Designing an antibody Fv against a DUF5666 protein

The target was a DUF5666 domain-containing protein from Verrucomicrobiae.

Target sequence: MKKLIALAAALMVANASYAGCGLKVPVSGEVKAYSAEKKELTVGTTAVTLAATVKITDAQGKEVKAADLVGKKVTVSTDKHNKKGESVAIQK

Starting Fv, numbered sequentially along each chain: VH: EVQLVESGGGLVQPGGSLRLSCAASGFSLSKNLVHWVRQAPGKGLEWVASIYDSNGFTSYADSVKGRFTISADTSKNTAYLQMNSLRAEDTAVYYCARNPVQEKNGIIYLNNFFEYWGQGTLVTVSS VL: DIQMTQSPSSLSASVGDRVTITCRASQSIDNFLAWYQQKPGKAPKLLIYSANKLQSGVPSRFSGSRSGTDFTLTISSLQPEDFATYYCQQYVNFPYTFGQGTKVEIK

Every structure and effect described here was predicted by computation, and none was measured.

Mutant 1 combined heavy L110T in CDR-H3 with light P95L in CDR-L3, and was predicted to weaken binding. In the starting design, our first reference, heavy Leu110 had paired its backbone with target Lys32 and rested against target Val70, while light Pro95 only grazed target Lys73. The mutant could not be placed reliably. A beta-branched threonine may have disturbed the pairing, or losing proline may have loosened CDR-L3.

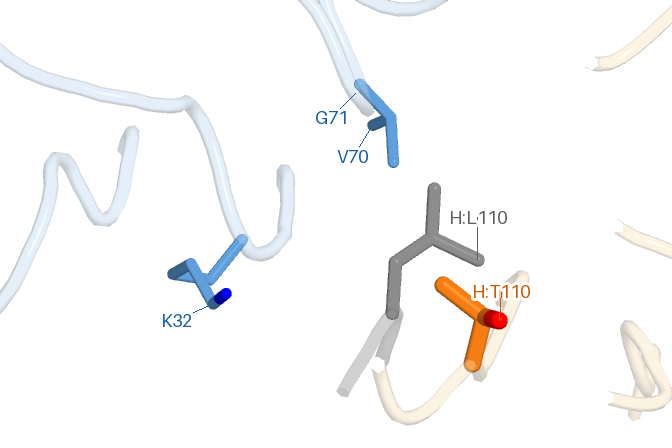
Heavy L110T overlaid on the reference pose near target Lys32, Val70 and Gly71, with the old side chain gray, the new one orange and target residues blue. Here and below, any dashes link polar atoms that lie close in one sampled model; only those that persist from model to model count as bonds in the text.

Mutant 2, heavy E103V in CDR-H3 with light V92L in CDR-L3, was predicted to strengthen binding greatly and became the reference. The contacts did not show why. Heavy position 103 made no lasting contact either way, and light Leu92, like the valine, lay against target Gly44 and hydrogen-bonded through its backbone to target Lys32.

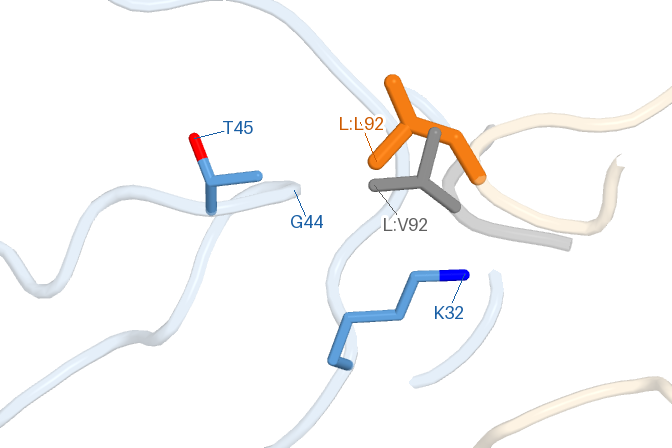
Light V92L beside target Lys32, Gly44 and Thr45.

Mutant 3 carried heavy N112T in CDR-H3 and light N93I in CDR-L3. The predicted effect was strongly negative. Heavy Asn112 had only brushed target Glu30, but light Asn93 had hydrogen-bonded to that residue's backbone, which an isoleucine side chain cannot do. That loss may have mattered, though the mutant gave no dependable structure to check.

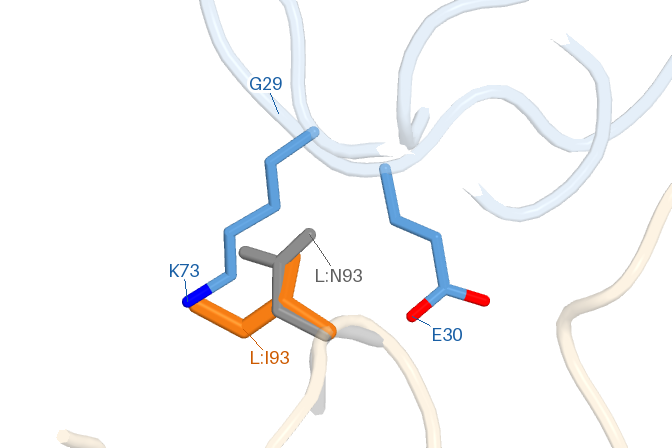
Light N93I overlaid on the reference pose near target Gly29, Glu30 and Lys73.

Mutant 4 paired light N93I with heavy I107L in CDR-H3, and was predicted to destabilize the complex severely. Heavy Leu107 still sat against target Ser35. Light Ile93 traded the hydrogen bond for packing against target Gly29, Glu30 and Lys73, while light Phe32 lost contact with target Lys32. In this setting, the new packing apparently did not repay the losses.

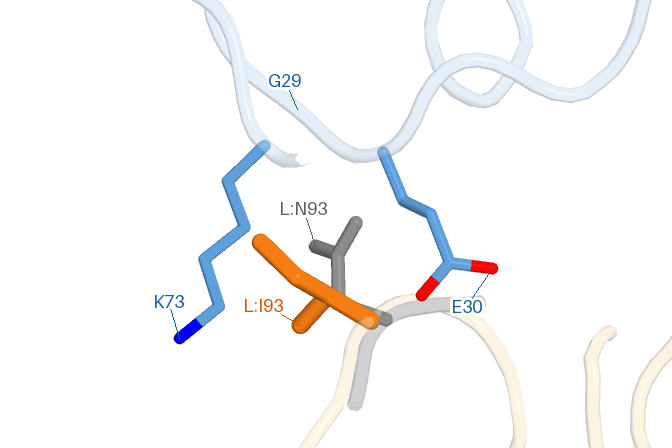
Light N93I with target Gly29, Glu30 and Lys73.

Mutant 5, light Y91L/F94T in CDR-L3, was predicted to stabilize the complex and was carried forward. Both positions kept their backbone hydrogen bonds, light Leu91 to target Lys32 and light Thr94 to target Glu30 and Lys73. The threonine gave up the aromatic ring's packing but added a hydrogen bond from its hydroxyl to target Lys73. Elsewhere, heavy Asn55 gained hydrogen bonds to target Asp68 and Lys72, and heavy Leu110 left target Val70. The polar gains may have outweighed the lost packing.

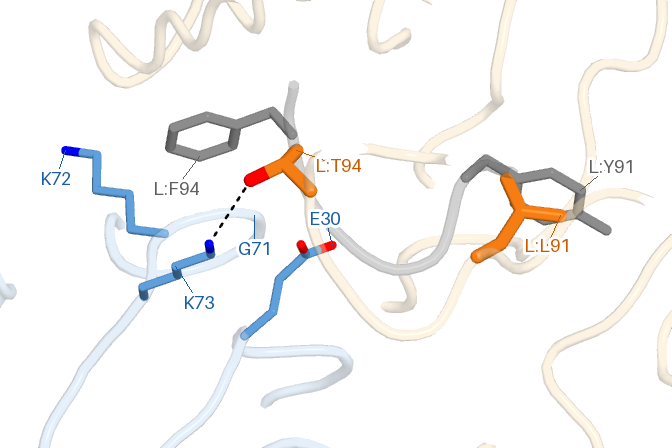
Light Y91L/F94T with target Glu30, Gly71, Lys72 and Lys73.

Mutant 6 joined heavy L33F in CDR-H1 to light N93I. The predicted effect was positive, and both replacements entered the reference. The larger heavy Phe33 reached target Val70 and Gly71, where leucine had made no lasting contact, and light Ile93 again covered target Gly29, Glu30 and Lys73. Why did N93I fare differently here? Its partner may have carried it. Also, light Asn93 had by now only been packing against target Glu30, so there was no hydrogen bond left to lose.

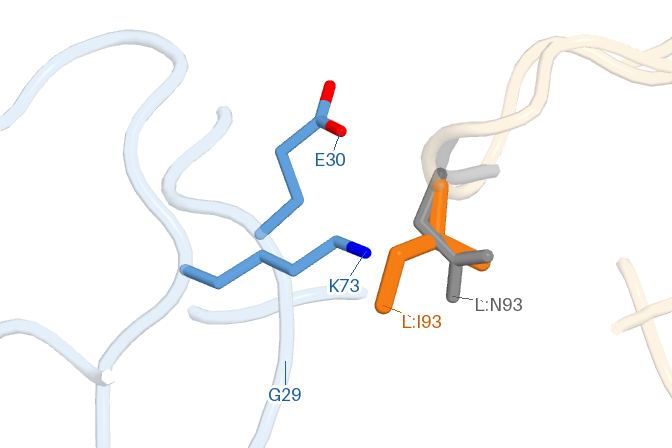
Light N93I next to target Gly29, Glu30 and Lys73.

Mutant 7, heavy Y52S/N112H in CDR-H2 and CDR-H3, was predicted to weaken binding. Heavy Tyr52 had skimmed target Val70, and the serine just reached target Lys72. Heavy His112 met target Lys32 more fully than asparagine had, and heavy Val101 picked up target Val70. However, heavy Asn55 lost its hydrogen bonds to the backbone of target Asp68 and Val70. Perhaps the tyrosine ring had helped hold CDR-H2 in position.

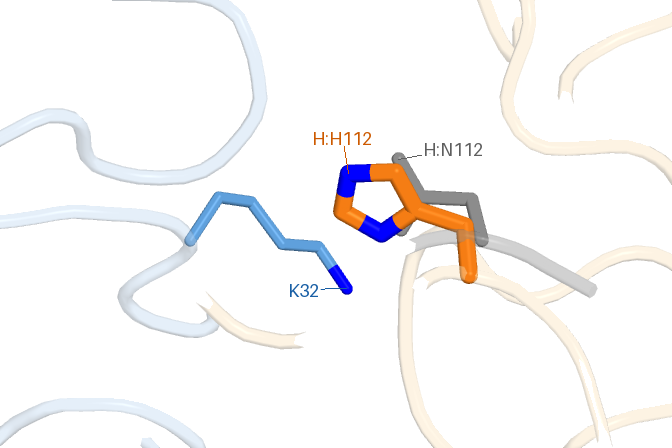
Heavy N112H beside target Lys32.

Mutant 8 brought together heavy F57W in CDR-H2 and light I93L, and its predicted effect was sharply negative. Heavy Trp57 kept target Lys72 but lost target Gly71, and light Leu93 retained only target Lys73. The heavy chain also lost the Asn55 bond to target Val70 and some CDR-H3 packing against target Lys32 and Ser35. A bulkier ring or a shifted branch point may have unsettled the wider fit.

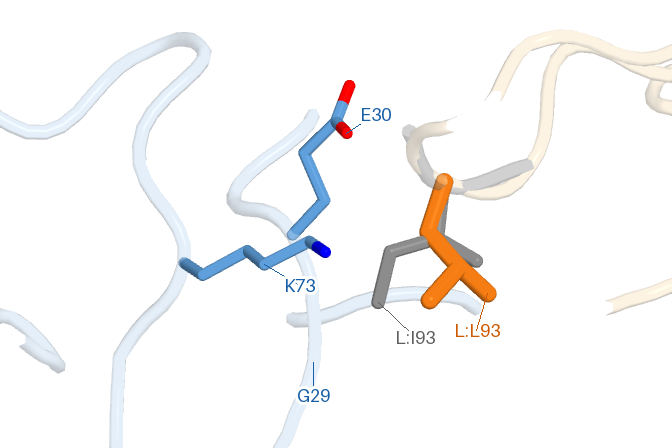
Light I93L with target Gly29, Glu30 and Lys73.

Mutant 9, heavy N55V in CDR-H2 with light L92E, was predicted to weaken binding greatly. Heavy Asn55 had hydrogen-bonded to the backbone of target Asp68 and Val70, and valine has no amide to do so. Glutamate put a charge where light Leu92 had lain against target Gly44. Either could have been costly, but the modelled arrangement was too uncertain to reveal new contacts.

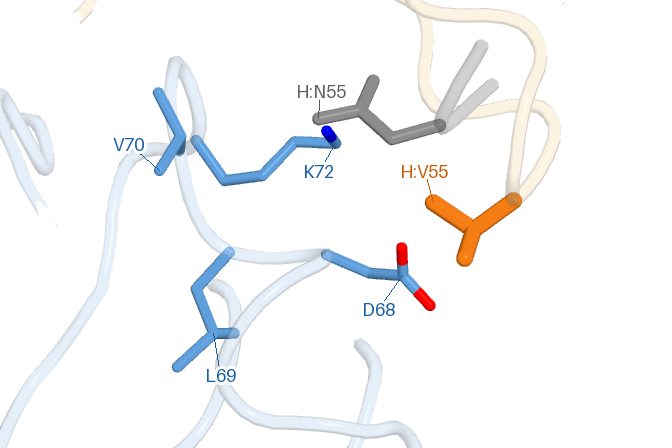
Heavy N55V near target Asp68, Leu69, Val70 and Lys72.

Mutant 10, heavy F57H/Y109M in CDR-H2 and CDR-H3, was predicted to strengthen binding and took over as the reference. Heavy His57 held target Lys72 but not Gly71, and heavy Met109 covered target Ala33 as tyrosine had. A new backbone hydrogen bond linked heavy Gly106 to target Ala36. Possibly the flexible methionine let CDR-H3 settle along the target strand, although neither replacement was tested alone.

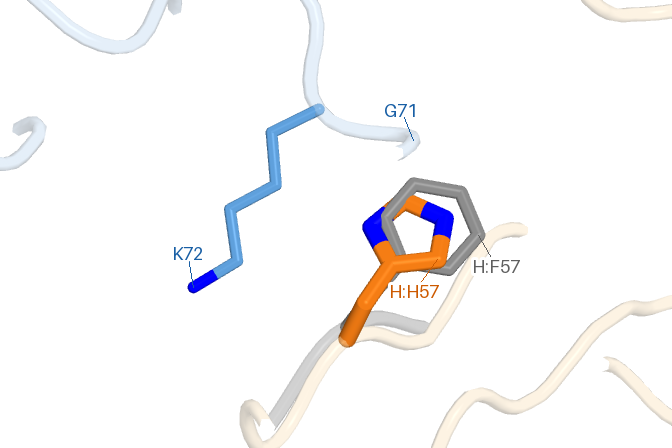
Heavy F57H beside target Gly71 and Lys72.

Mutant 11 carried heavy Q102L/I107L/E115D, all in CDR-H3. It was predicted to stabilize the complex and became the reference. Heavy positions 102 and 115 had no persistent target contact before or after, and heavy Leu107 stayed against target Ser35. Heavy His57 gained target Gly71, while heavy Asn55 and Leu110 lost packing against target Lys72 and Lys32, respectively. These shifts offered no clear explanation, leaving an effect on loop shape as one possibility.

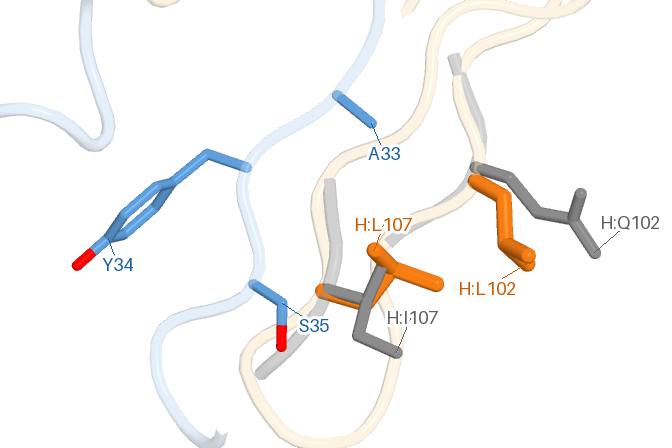
Heavy Q102L/I107L with target Ala33, Tyr34 and Ser35.

Mutant 12 combined heavy L107E with light Y91T's equivalent in the current reference, L91T, and light Y96W in CDR-L3. It was predicted to destabilize the complex greatly. Heavy Glu107 and light Thr91 preserved their predecessors' contacts. Light Tyr96, however, had both hydrogen-bonded to and packed against target Glu30, which the tryptophan scarcely reached. Heavy His57 also lost target Gly71, though heavy Asn112 gained a bond to target Lys32. The missing tyrosine hydroxyl, a good partner for a carboxylate, was a plausible cause.

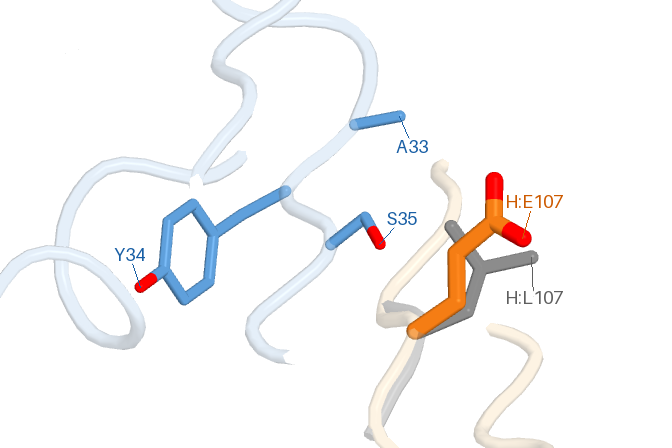
Heavy L107E with target Ala33, Tyr34 and Ser35.

Mutant 13, heavy H57Q with light F32S in CDR-L1, left predicted binding about the same, so the reference stood. Glutamine covered target Gly71 and Lys72 as histidine had. The small serine gave up the ring's contacts with target Lys32 and Thr45, but heavy Leu110 and light Leu92, respectively, picked those residues up, which may have compensated.

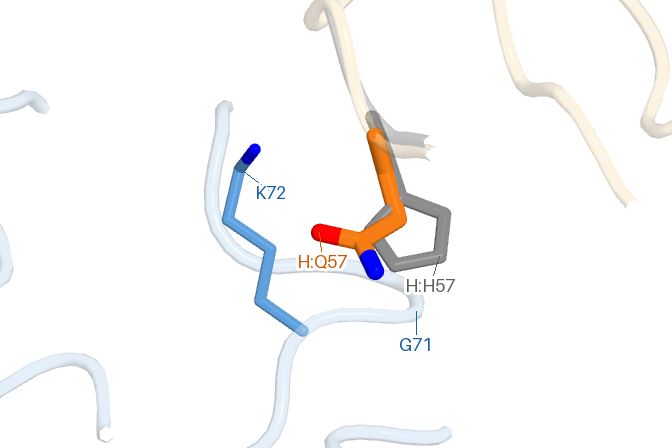
Heavy H57Q beside target Gly71 and Lys72.

Mutant 14, light L92I/T94Y in CDR-L3, had an essentially neutral predicted effect and was not kept. Light Ile92 lost target Gly44, light Tyr94 exchanged a side-chain hydrogen bond to target Lys73 for packing, and heavy His57 lost target Gly71. Both replaced positions kept their backbone hydrogen bonds, which may explain the tolerance.

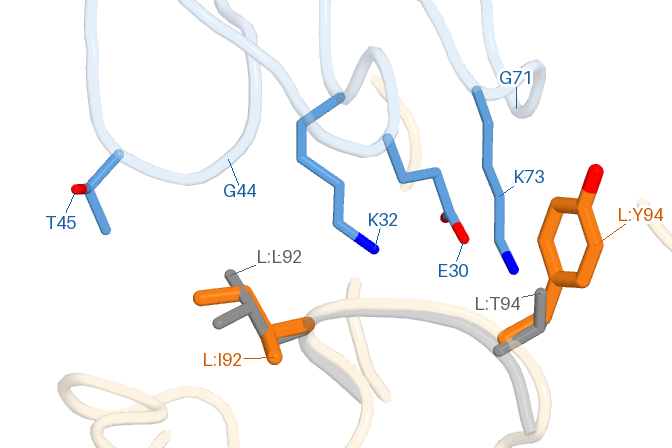
Light L92I/T94Y with target Glu30, Lys32, Gly44, Thr45, Gly71 and Lys73.

Mutant 15, heavy L110F with light F32L, was predicted to weaken binding. Heavy Phe110 preserved the backbone pairing with target Lys32 and added packing against target Lys32, Val70 and Gly71. Light Leu32 only brushed target Lys32 and Thr45. Since serine had been tolerated at that light position, crowding by the new heavy-chain ring seemed the likelier cause, though it was not isolated.

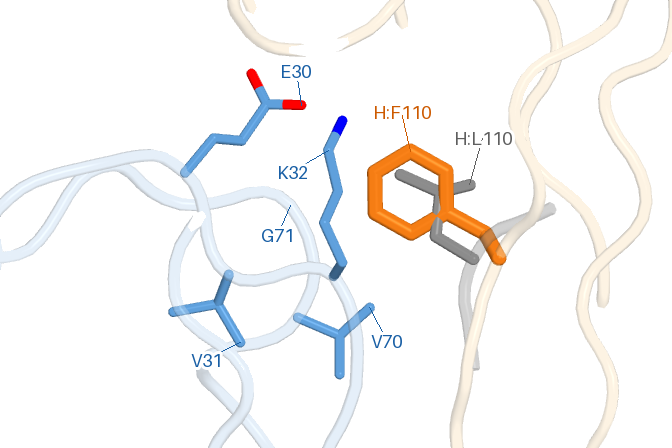
Heavy L110F with target Glu30, Val31, Lys32, Val70 and Gly71.

The best design overall was mutant 11, confidently modelled and predicted to bind far more strongly than the start. It carried heavy L33F/F57H/Q102L/E103V/I107L/Y109M/E115D and light Y91L/V92L/N93I/F94T.

Final sequence: VH: EVQLVESGGGLVQPGGSLRLSCAASGFSLSKNFVHWVRQAPGKGLEWVASIYDSNGHTSYADSVKGRFTISADTSKNTAYLQMNSLRAEDTAVYYCARNPVLVKNGLIMLNNFFDYWGQGTLVTVSS VL: DIQMTQSPSSLSASVGDRVTITCRASQSIDNFLAWYQQKPGKAPKLLIYSANKLQSGVPSRFSGSRSGTDFTLTISSLQPEDFATYYCQQLLITPYTFGQGTKVEIK

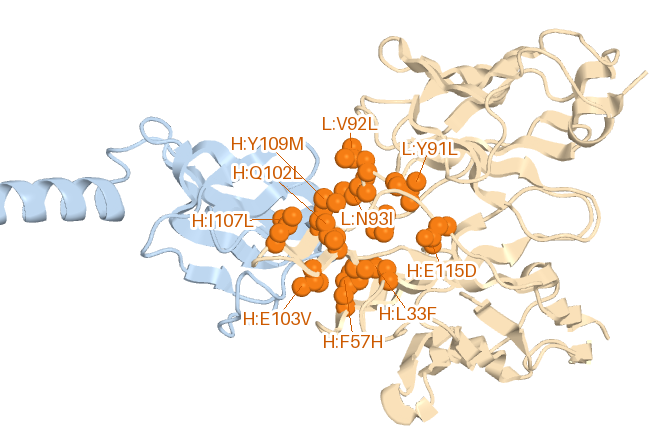
The whole final complex, with the target pale blue, the binder pale orange and side chains that differ from the start as orange spheres.

The predictions favored a binder built on backbone hydrogen bonds. Heavy Gly106, Ile108 and Leu110 paired with target Ala36, Tyr34 and Lys32, while nonpolar heavy Leu107 and Met109 covered target Ser35 and Ala33. The backbone of light positions 91, 92 and 94 held target Lys32, Glu30 and Lys73.

Among side chains, they favored an amide at heavy 55 for the backbone of target Asp68 and Val70, phenylalanine at heavy 33 over target Val70 and Gly71, and tyrosine at light 96 for target Glu30. An aliphatic residue suited light 92, and isoleucine suited light 93 only in some company. Heavy 57 accepted histidine or glutamine, and light 94 threonine or tyrosine.

Replacements always came in groups, so the warnings remained tentative. The predictions disfavored designs with tryptophan at heavy 57 or light 96, threonine or phenylalanine at heavy 110, valine at heavy 55, leucine at light 93 or 95, or glutamate at light 92 or heavy 107.